Designing a nanobody against a bacterial HicB family protein

How does a binder grip a surface that is both greasy and highly charged? That is the problem posed by this site on a bacterial HicB family protein, where leucine, valine and tyrosine side chains lie among many carboxylates, a few arginines and a stretch of accessible backbone. Burying hydrocarbon generally pays, but polar groups that give up their water need new partners.

The target sequence is: MTTMLEYKGYLGSVDFSDEDEVFHGRLEFIRDLVTYEGTDARSLKQAFHEAVDDYLALCAEQGRTPDEPLKGSFNVRPGPDLHRRAMLFARRRGLNLNTVVSDALREYLDQKDRVAH

Our starting nanobody is: QVQLQESGGGLEQPGGSLRLSCATSGVTVSSNNVGWYRQAPGKQRELVATFLKPGPIEYADFVEGRFTISRDNAKNTVYLQMNGLRPEDTAVYYCHAYIKRPGSTGYDHYWGQGTQVTVSS

In silico complex, binder last:
Amino acid sequence: MTTMLEYKGYLGSVDFSDEDEVFHGRLEFIRDLVTYEGTDARSLKQAFHEAVDDYLALCAEQGRTPDEPLKGSFNVRPGPDLHRRAMLFARRRGLNLNTVVSDALREYLDQKDRVAH
Amino acid sequence: QVQLQESGGGLEQPGGSLRLSCATSGVTVSSNNVGWYRQAPGKQRELVATFLKPGPIEYADFVEGRFTISRDNAKNTVYLQMNGLRPEDTAVYYCHAYIKRPGSTGYDHYWGQGTQVTVSS
């Protein structure tokens, strides 16, 4: 299990650098590079919080919309056969494609989580 | 004073190669986060590849092994070797330094003027 920090909806990695003798990380799943470091768990977590706040302040200062990691929308390319089957399935049941995909992902992940128990 | 000067951009065909250089002063490339971003017309600037201190070299997913970042510490210069160029790589490429402020947890961003890379379709 990969440990990630979370603050204001942002996710941050946690690693150790033997060469620099410091804990460090970066914000994940965004296009910008935002890093932080600390000498222990407390200072790393504080630096992570400050890095998120600084990123948001910089975006506001520049008039940019901050990236939102894992915002509930993503692209998939399931190929033409699976795409067709999903569309026909949705149509037969009066569902839209997003609902079919969301239900399928939920069922798959829920089943895998039960097996991991 | 931090200065970043890019060179090496140009026009290339799909599948071709270019090598970008970033000459730096006022920052030591071996001790700081120095790397490359790009910005295509109408899009937001995005990380391409960077050295981290601390941390490993980072590449954006879209690089897919085609680009390699390197540096020459004696010349204080960072390079981006770009192979397998595609039309979607067309953008202005910026050298970027991301430097921790002394006595702070915050960082400052420094940008070069950019070098144009154009890959014909």

All structures and binding effects here are model predictions, and experiments might show something different.

At the outset, the nanobody's framework meets target R31 and L33, its CDR2 loop reaches the region around target D20 and R26, and its CDR3 loop runs along target L33 to E37 and out to E50. Each mutant is made from the best design so far, which we call the working design, and is compared with it. Substitutions are always in the binder.

1. We begin with E58Y/Y98F. In CDR2, E58 forms a salt bridge with target R26. In CDR3, Y98 lies against target L33, V34 and T35 and hydrogen-bonds to the T35 backbone. Against the working design, this mutant loses heavily on predicted affinity. The model cannot place it reliably. Losing either the charge or the hydroxyl could be responsible.

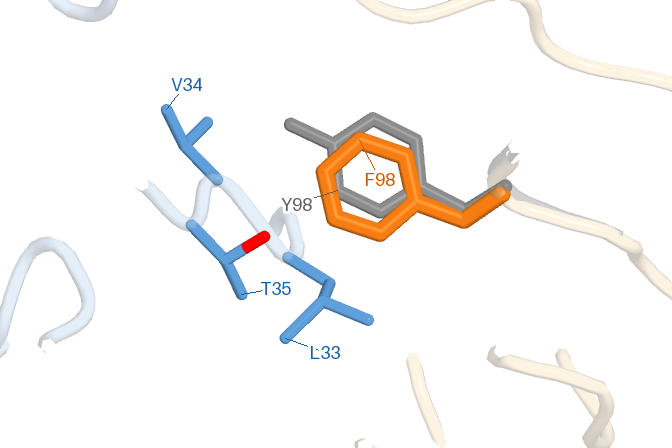
Y98F laid onto the earlier design's pose, with the old side chain gray, the new one orange and target L33, V34 and T35 blue. The close-ups each come from a single predicted structure, whose polar contacts are dashed; the discussion ignores those that don't recur across predictions.

2. In L52V/Y98F, the same CDR3 change accompanies a shortening of CDR2 residue L52, which, like Y98, rests on target L33. The pair seems to hurt predicted binding badly, and no dependable complex emerges. Suspicion falls on the missing Y98 hydroxyl, common to both mutants, although neither isolates it.

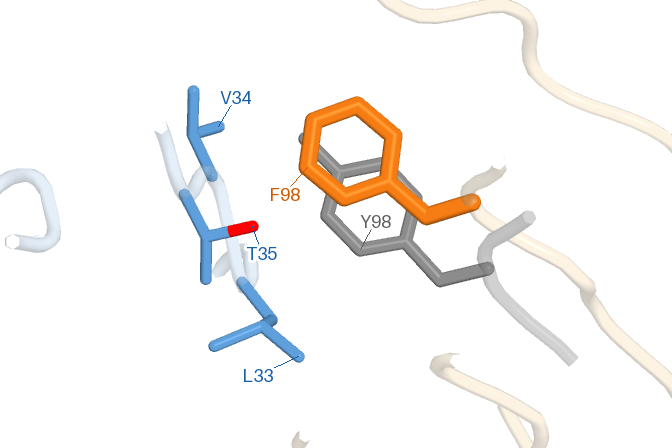
Y98F beside target L33, V34 and T35.

3. Now consider L52G/G106T/H109N. L52 leans on target L33, while in CDR3, G106 grazes target D54 and H109 brushes target L33 and L58. Computed binding is far worse than that of the working design. The new contacts are uncertain. Glycine removes a hydrophobic side chain and threonine may strain the loop, but we cannot assign the blame.

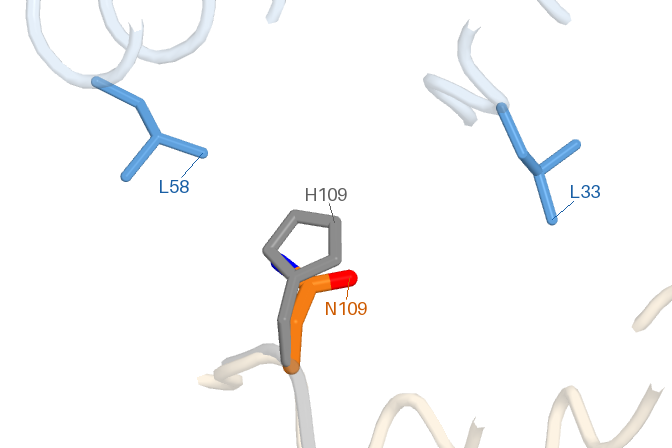
H109N overlaid on the earlier design's pose, with target L33 and L58.

4. Y107F takes the hydroxyl off a CDR3 tyrosine that hydrogen-bonds to target E37. The predicted effect is unfavorable for binding. The mutant has no well-defined position on the target. Since phenylalanine cannot make that bond, the hydroxyl probably helps hold this version of the loop in place.

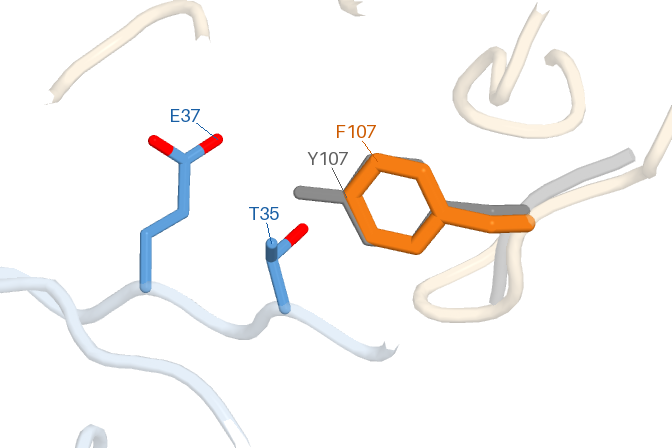
Y107F with target T35 and E37.

5. Y98W enlarges the ring that covers target L33, V34 and T35 and bonds to the T35 backbone. With tryptophan in place, the binder appears to underperform the working design in the model. Its placement is unresolved. Aromatic character alone is evidently insufficient, perhaps because the indole has a different shape and presents its hydrogen-bond donor elsewhere.

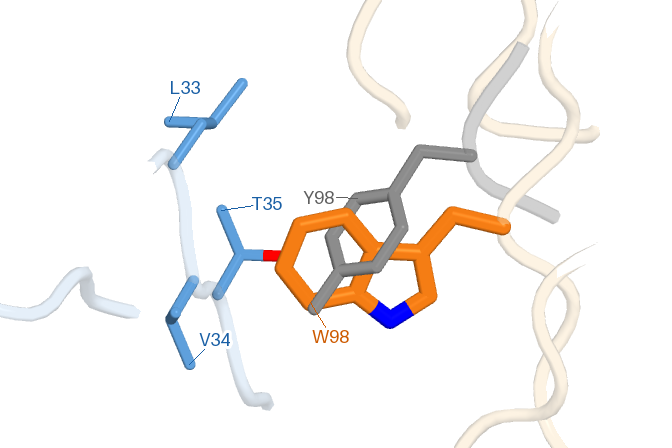
Y98W alongside target L33, V34 and T35.

6. P54G changes the CDR2 proline nestled against target D20, V22 and H24. This mutant is expected to bind much less tightly than the working design. No clear bound arrangement is found. Proline supplies both a compact nonpolar surface and a rigid backbone, and glycine plausibly suffers from offering neither.

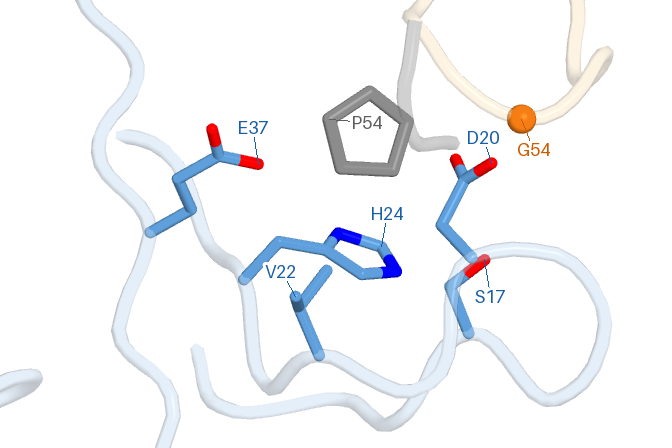
P54G among target S17, D20, V22, H24 and E37.

7. With Y107Q, an amide replaces the phenol that bonds to target E37. Against the working design, the mutant loses by a wide margin on computed affinity. We have no trustworthy contacts to inspect. Glutamine can also donate hydrogen bonds, so the result suggests that the ring's reach or bulk matters too.

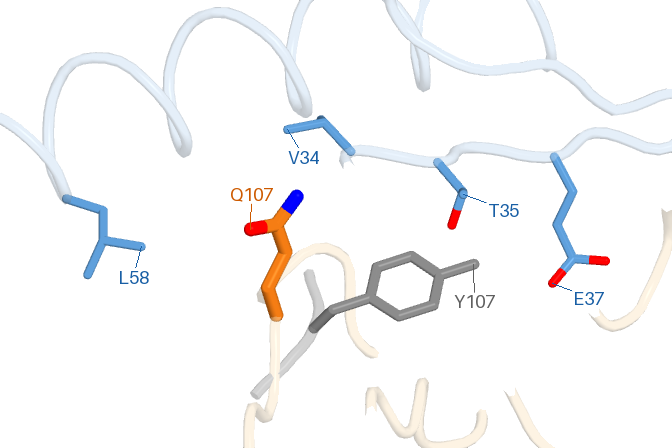
Y107Q near target V34, T35, E37 and L58.

8. K53N/P54S/Y107Q alters both loops. K53 pairs with target E19 and D20, P54 sits on target D20, V22 and H24, and Y107 bonds to target E37. The combination seems to damage modelled binding severely, leaving the geometry in doubt. Y107Q alone could account for that, so we learn little about the CDR2 substitutions. The starting nanobody remains our working design.

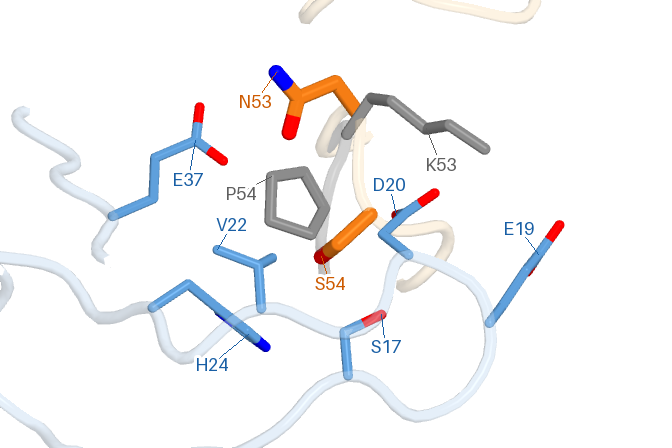
P54S and K53N laid onto the earlier design's pose, with target residues including E19, D20, V22 and H24.

9. Next comes S30R/Y107F/H109Y. S30, in CDR1, has no persistent target contact, Y107 bonds to target E37, and H109 only skims target L33 and L58. Predicted binding is better than that of the working design, and all three substitutions are carried forward. F107 now nestles against target V34, D54, Y55 and L58. Y109 lies on target L33 and L58 and hydrogen-bonds to the L33 backbone, while R30 still has no lasting partner. The whole binder shifts. Its Y37 gains a hydrogen bond to the target R31 backbone, Y98 gains one to the target T35 side chain, and P54 reaches target E37. In exchange, binder L47 loses its backbone bond to target R31, K53 its salt bridge to target E19, and T105 its hydrogen bond to target E50. Remember that Y107F alone is unfavorable. Perhaps Y109 supports an arrangement in which phenylalanine finds a hydrophobic home, but the credit belongs to the set.

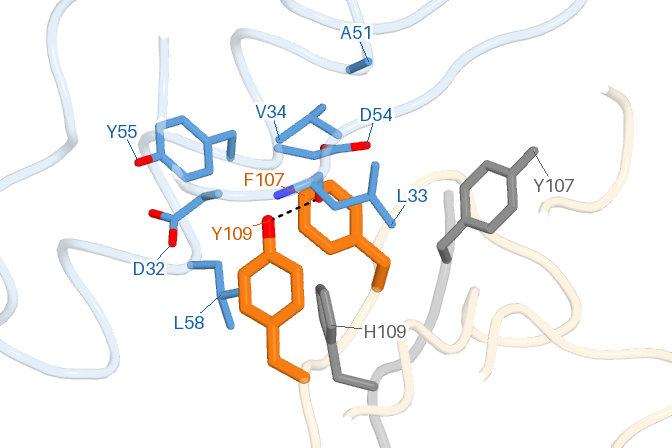
Y107F and H109Y with target residues including L33, V34, D54, Y55 and L58.

10. On this new background, D108I/Y109S changes D108, which lightly touches target L58, and Y109, which covers target L33 and L58 and bonds to the L33 backbone. The computed effect on binding is strongly unfavorable. The model settles on no convincing complex. Serine is probably too short to do the tyrosine's work, though the isoleucine may carry its own cost.

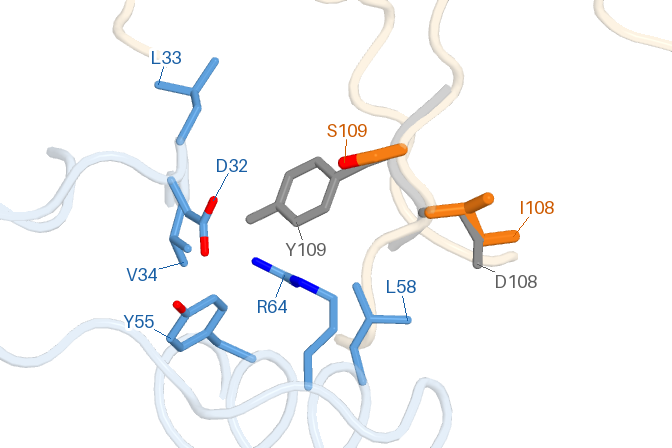
Y109S and D108I overlaid on the earlier design's pose, near target L33, V34, Y55, L58 and R64.

11. E58Y, by itself, replaces the carboxylate that pairs with target R26. With this tyrosine in place, the binder is predicted to outbind the working design, and the substitution stays. Y58 now rests against target R26. An aromatic face can suit arginine's flat, cationic group and costs less to desolvate than a carboxylate, which may explain the gain. This also points toward Y98F as the trouble in the first mutant, although the background differs.

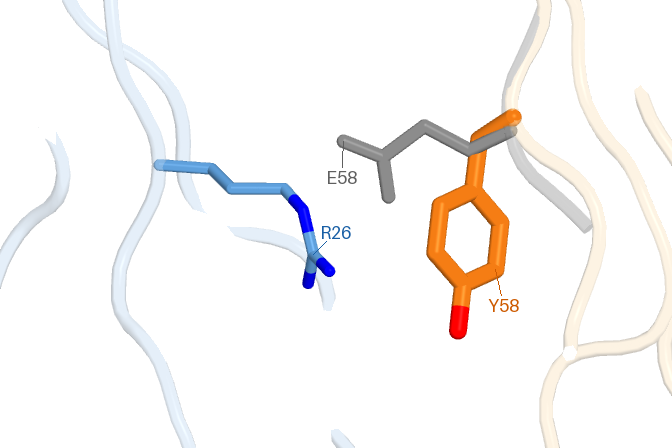
E58Y next to target R26.

12. G55I/F107W adds bulk to both loops. G55 makes glancing contact with target D20 and H24, and F107 sits against target V34, D54, Y55 and L58. According to the model, this mutant should bind far less tightly than the working design. Its contacts cannot be read with confidence. Tryptophan may overfill the patch, or isoleucine may distort a CDR2 conformation that needs glycine.

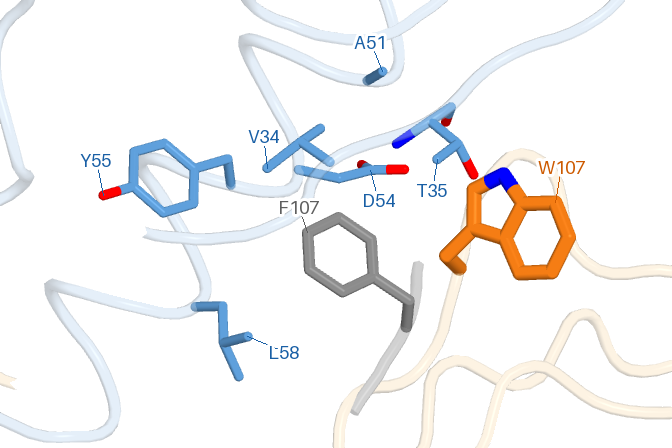
F107W among target V34, T35, A51, D54, Y55 and L58.

13. Take P54L/Y98P/R101K. P54 touches target D20, V22, H24 and E37. Y98 spans target L33 to T35, bonding to both the backbone and side chain of T35, and R101 in CDR3 forms a salt bridge with target E61. Against the working design, the mutant loses a great deal of predicted affinity and has no reliable placement. Proline at 98 is a natural suspect, since it removes the phenol and constrains the backbone, but the other changes may contribute.

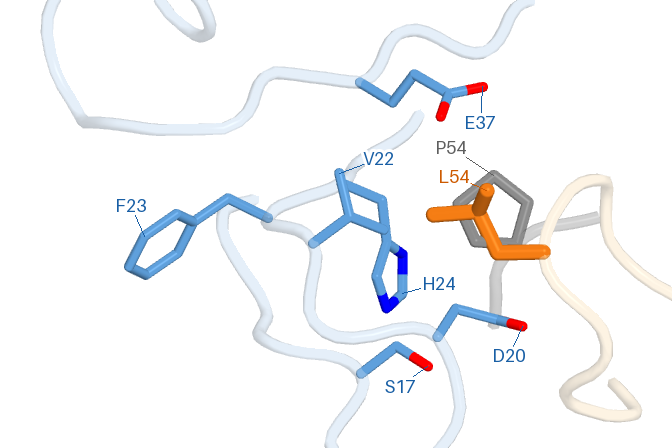
P54L laid onto the earlier design's pose, with target residues including D20, V22, H24 and E37.

14. In P56T/Y58D/Y98T, the outgoing P56 just grazes target H24, Y58 leans on target R26, and Y98 holds target L33 to T35. These changes seem to hurt computed binding greatly, and the bound structure is uncertain. Aspartate could in principle pair with the arginine, but two broad rings give way to short side chains, which probably leaves gaps.

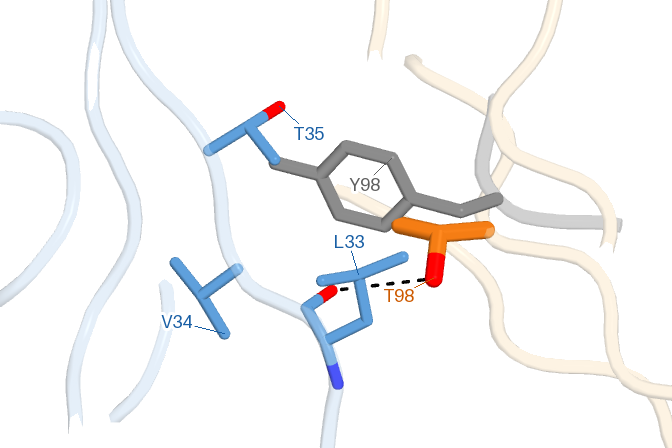
Y98T beside target L33, V34 and T35.

15. K100R/T105R puts two arginines into CDR3. K100 hydrogen-bonds to the target T35 backbone, while T105 touches target E50 and hydrogen-bonds to target D54. Modelled binding is better than that of the working design, so both are kept. R100 preserves the backbone bond. R105 still lies against target E50, adds a hydrogen bond to its backbone, and forms a salt bridge with target D54. A long cation plausibly suits this acidic helix, although neither substitution is tested alone.

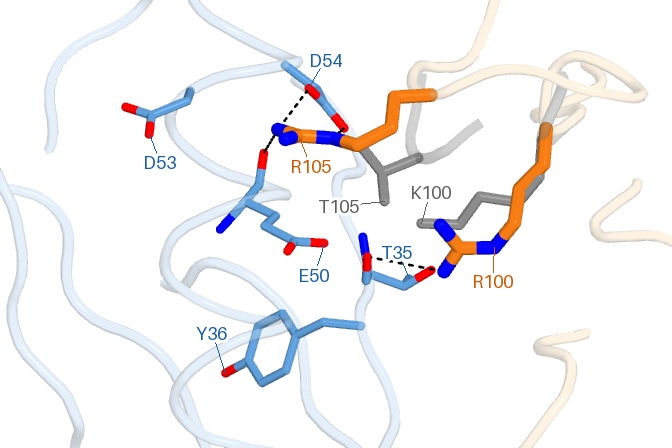
T105R and K100R with target T35, Y36, E50, D53 and D54.

16. Y98N/G106K/F107I also stays within CDR3. Y98 engages target L33 to T35, the G106 backbone bonds to target D54, and F107 covers target V34, D54, Y55 and L58. The predicted effect on binding is sharply unfavorable. No credible arrangement results. Losing both rings likely weakens packing, and lysine, despite the nearby acids, may disturb the loop shape that glycine allows.

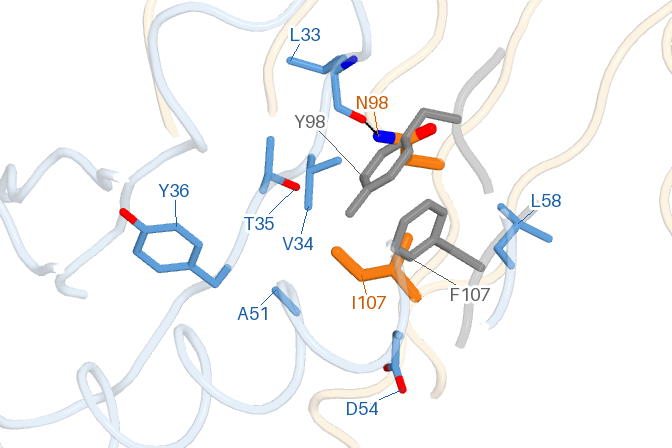
F107I and Y98N with target residues including L33, V34, T35, D54 and L58.

17. Y109L exchanges the tyrosine that rests on target L33 and L58 and bonds to the L33 backbone. With leucine in place, the binder appears to fall far short of the working design in predicted binding. L109 keeps the contact with target L58 but loses both interactions with target L33, and binder Y98 loses its bond to the target T35 side chain. Hydrophobicity alone seems inadequate here: tyrosine probably ties the target's loop and helix together and steadies neighboring contacts.

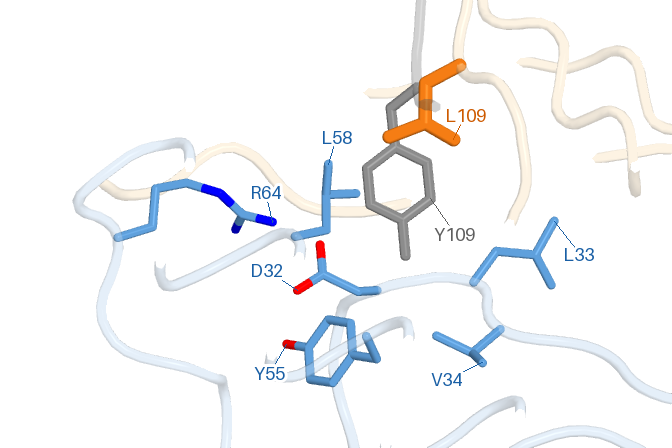
Y109L near target D32, L33, V34, Y55, L58 and R64.

The best design overall is mutant 15, which carries S30R/E58Y/K100R/T105R/Y107F/H109Y. It is predicted to bind far better than the starting nanobody, and its interface is modelled with confidence.

Its sequence is: QVQLQESGGGLEQPGGSLRLSCATSGVTVRSNNVGWYRQAPGKQRELVATFLKPGPIYYADFVEGRFTISRDNAKNTVYLQMNGLRPEDTAVYYCHAYIRRPGSRGFDYYWGQGTQVTVSS

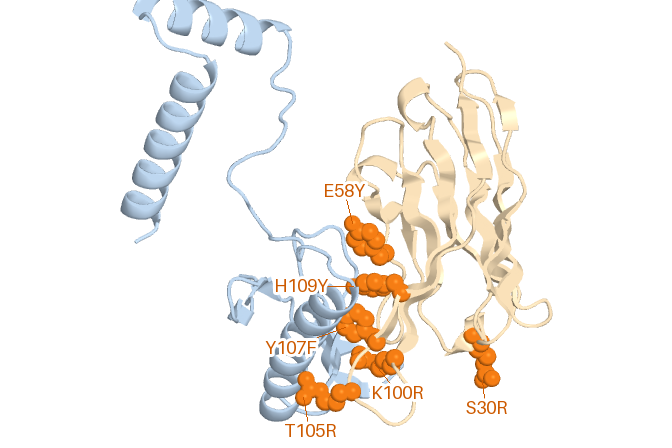
The whole final complex, with the target pale blue, the binder pale orange and the side chains that differ from the start as orange spheres.

So what does this target want? At the center, the predictions favor aromatic rings over target L33, V34, Y55 and L58, with hydroxyls wherever backbone is within reach. That means tyrosines at binder positions 98 and 109, and phenylalanine at 107 in the company of Y109. Framework Y37 and Q44 add hydrogen bonds to the target loop around R31, and binder L52 helps cover target L33.

Around that center, the predictions favor a compact proline at binder position 54 and a tyrosine at 58 against target R26. They also favor a cationic CDR3, with R101 and R105 facing target E61 and D54, R100 bonding to the target T35 backbone, and G106 offering its own backbone to target D54.

They argue against replacing Y98, putting glycine at 54, or trading the rings at 107 and 109 for smaller polar or aliphatic side chains, and tryptophan brings no predicted benefit in either mutant that contains it. Several of these preferences rest on combined substitutions, and as position 107 shows, the side chain a position favors may depend on its neighbors.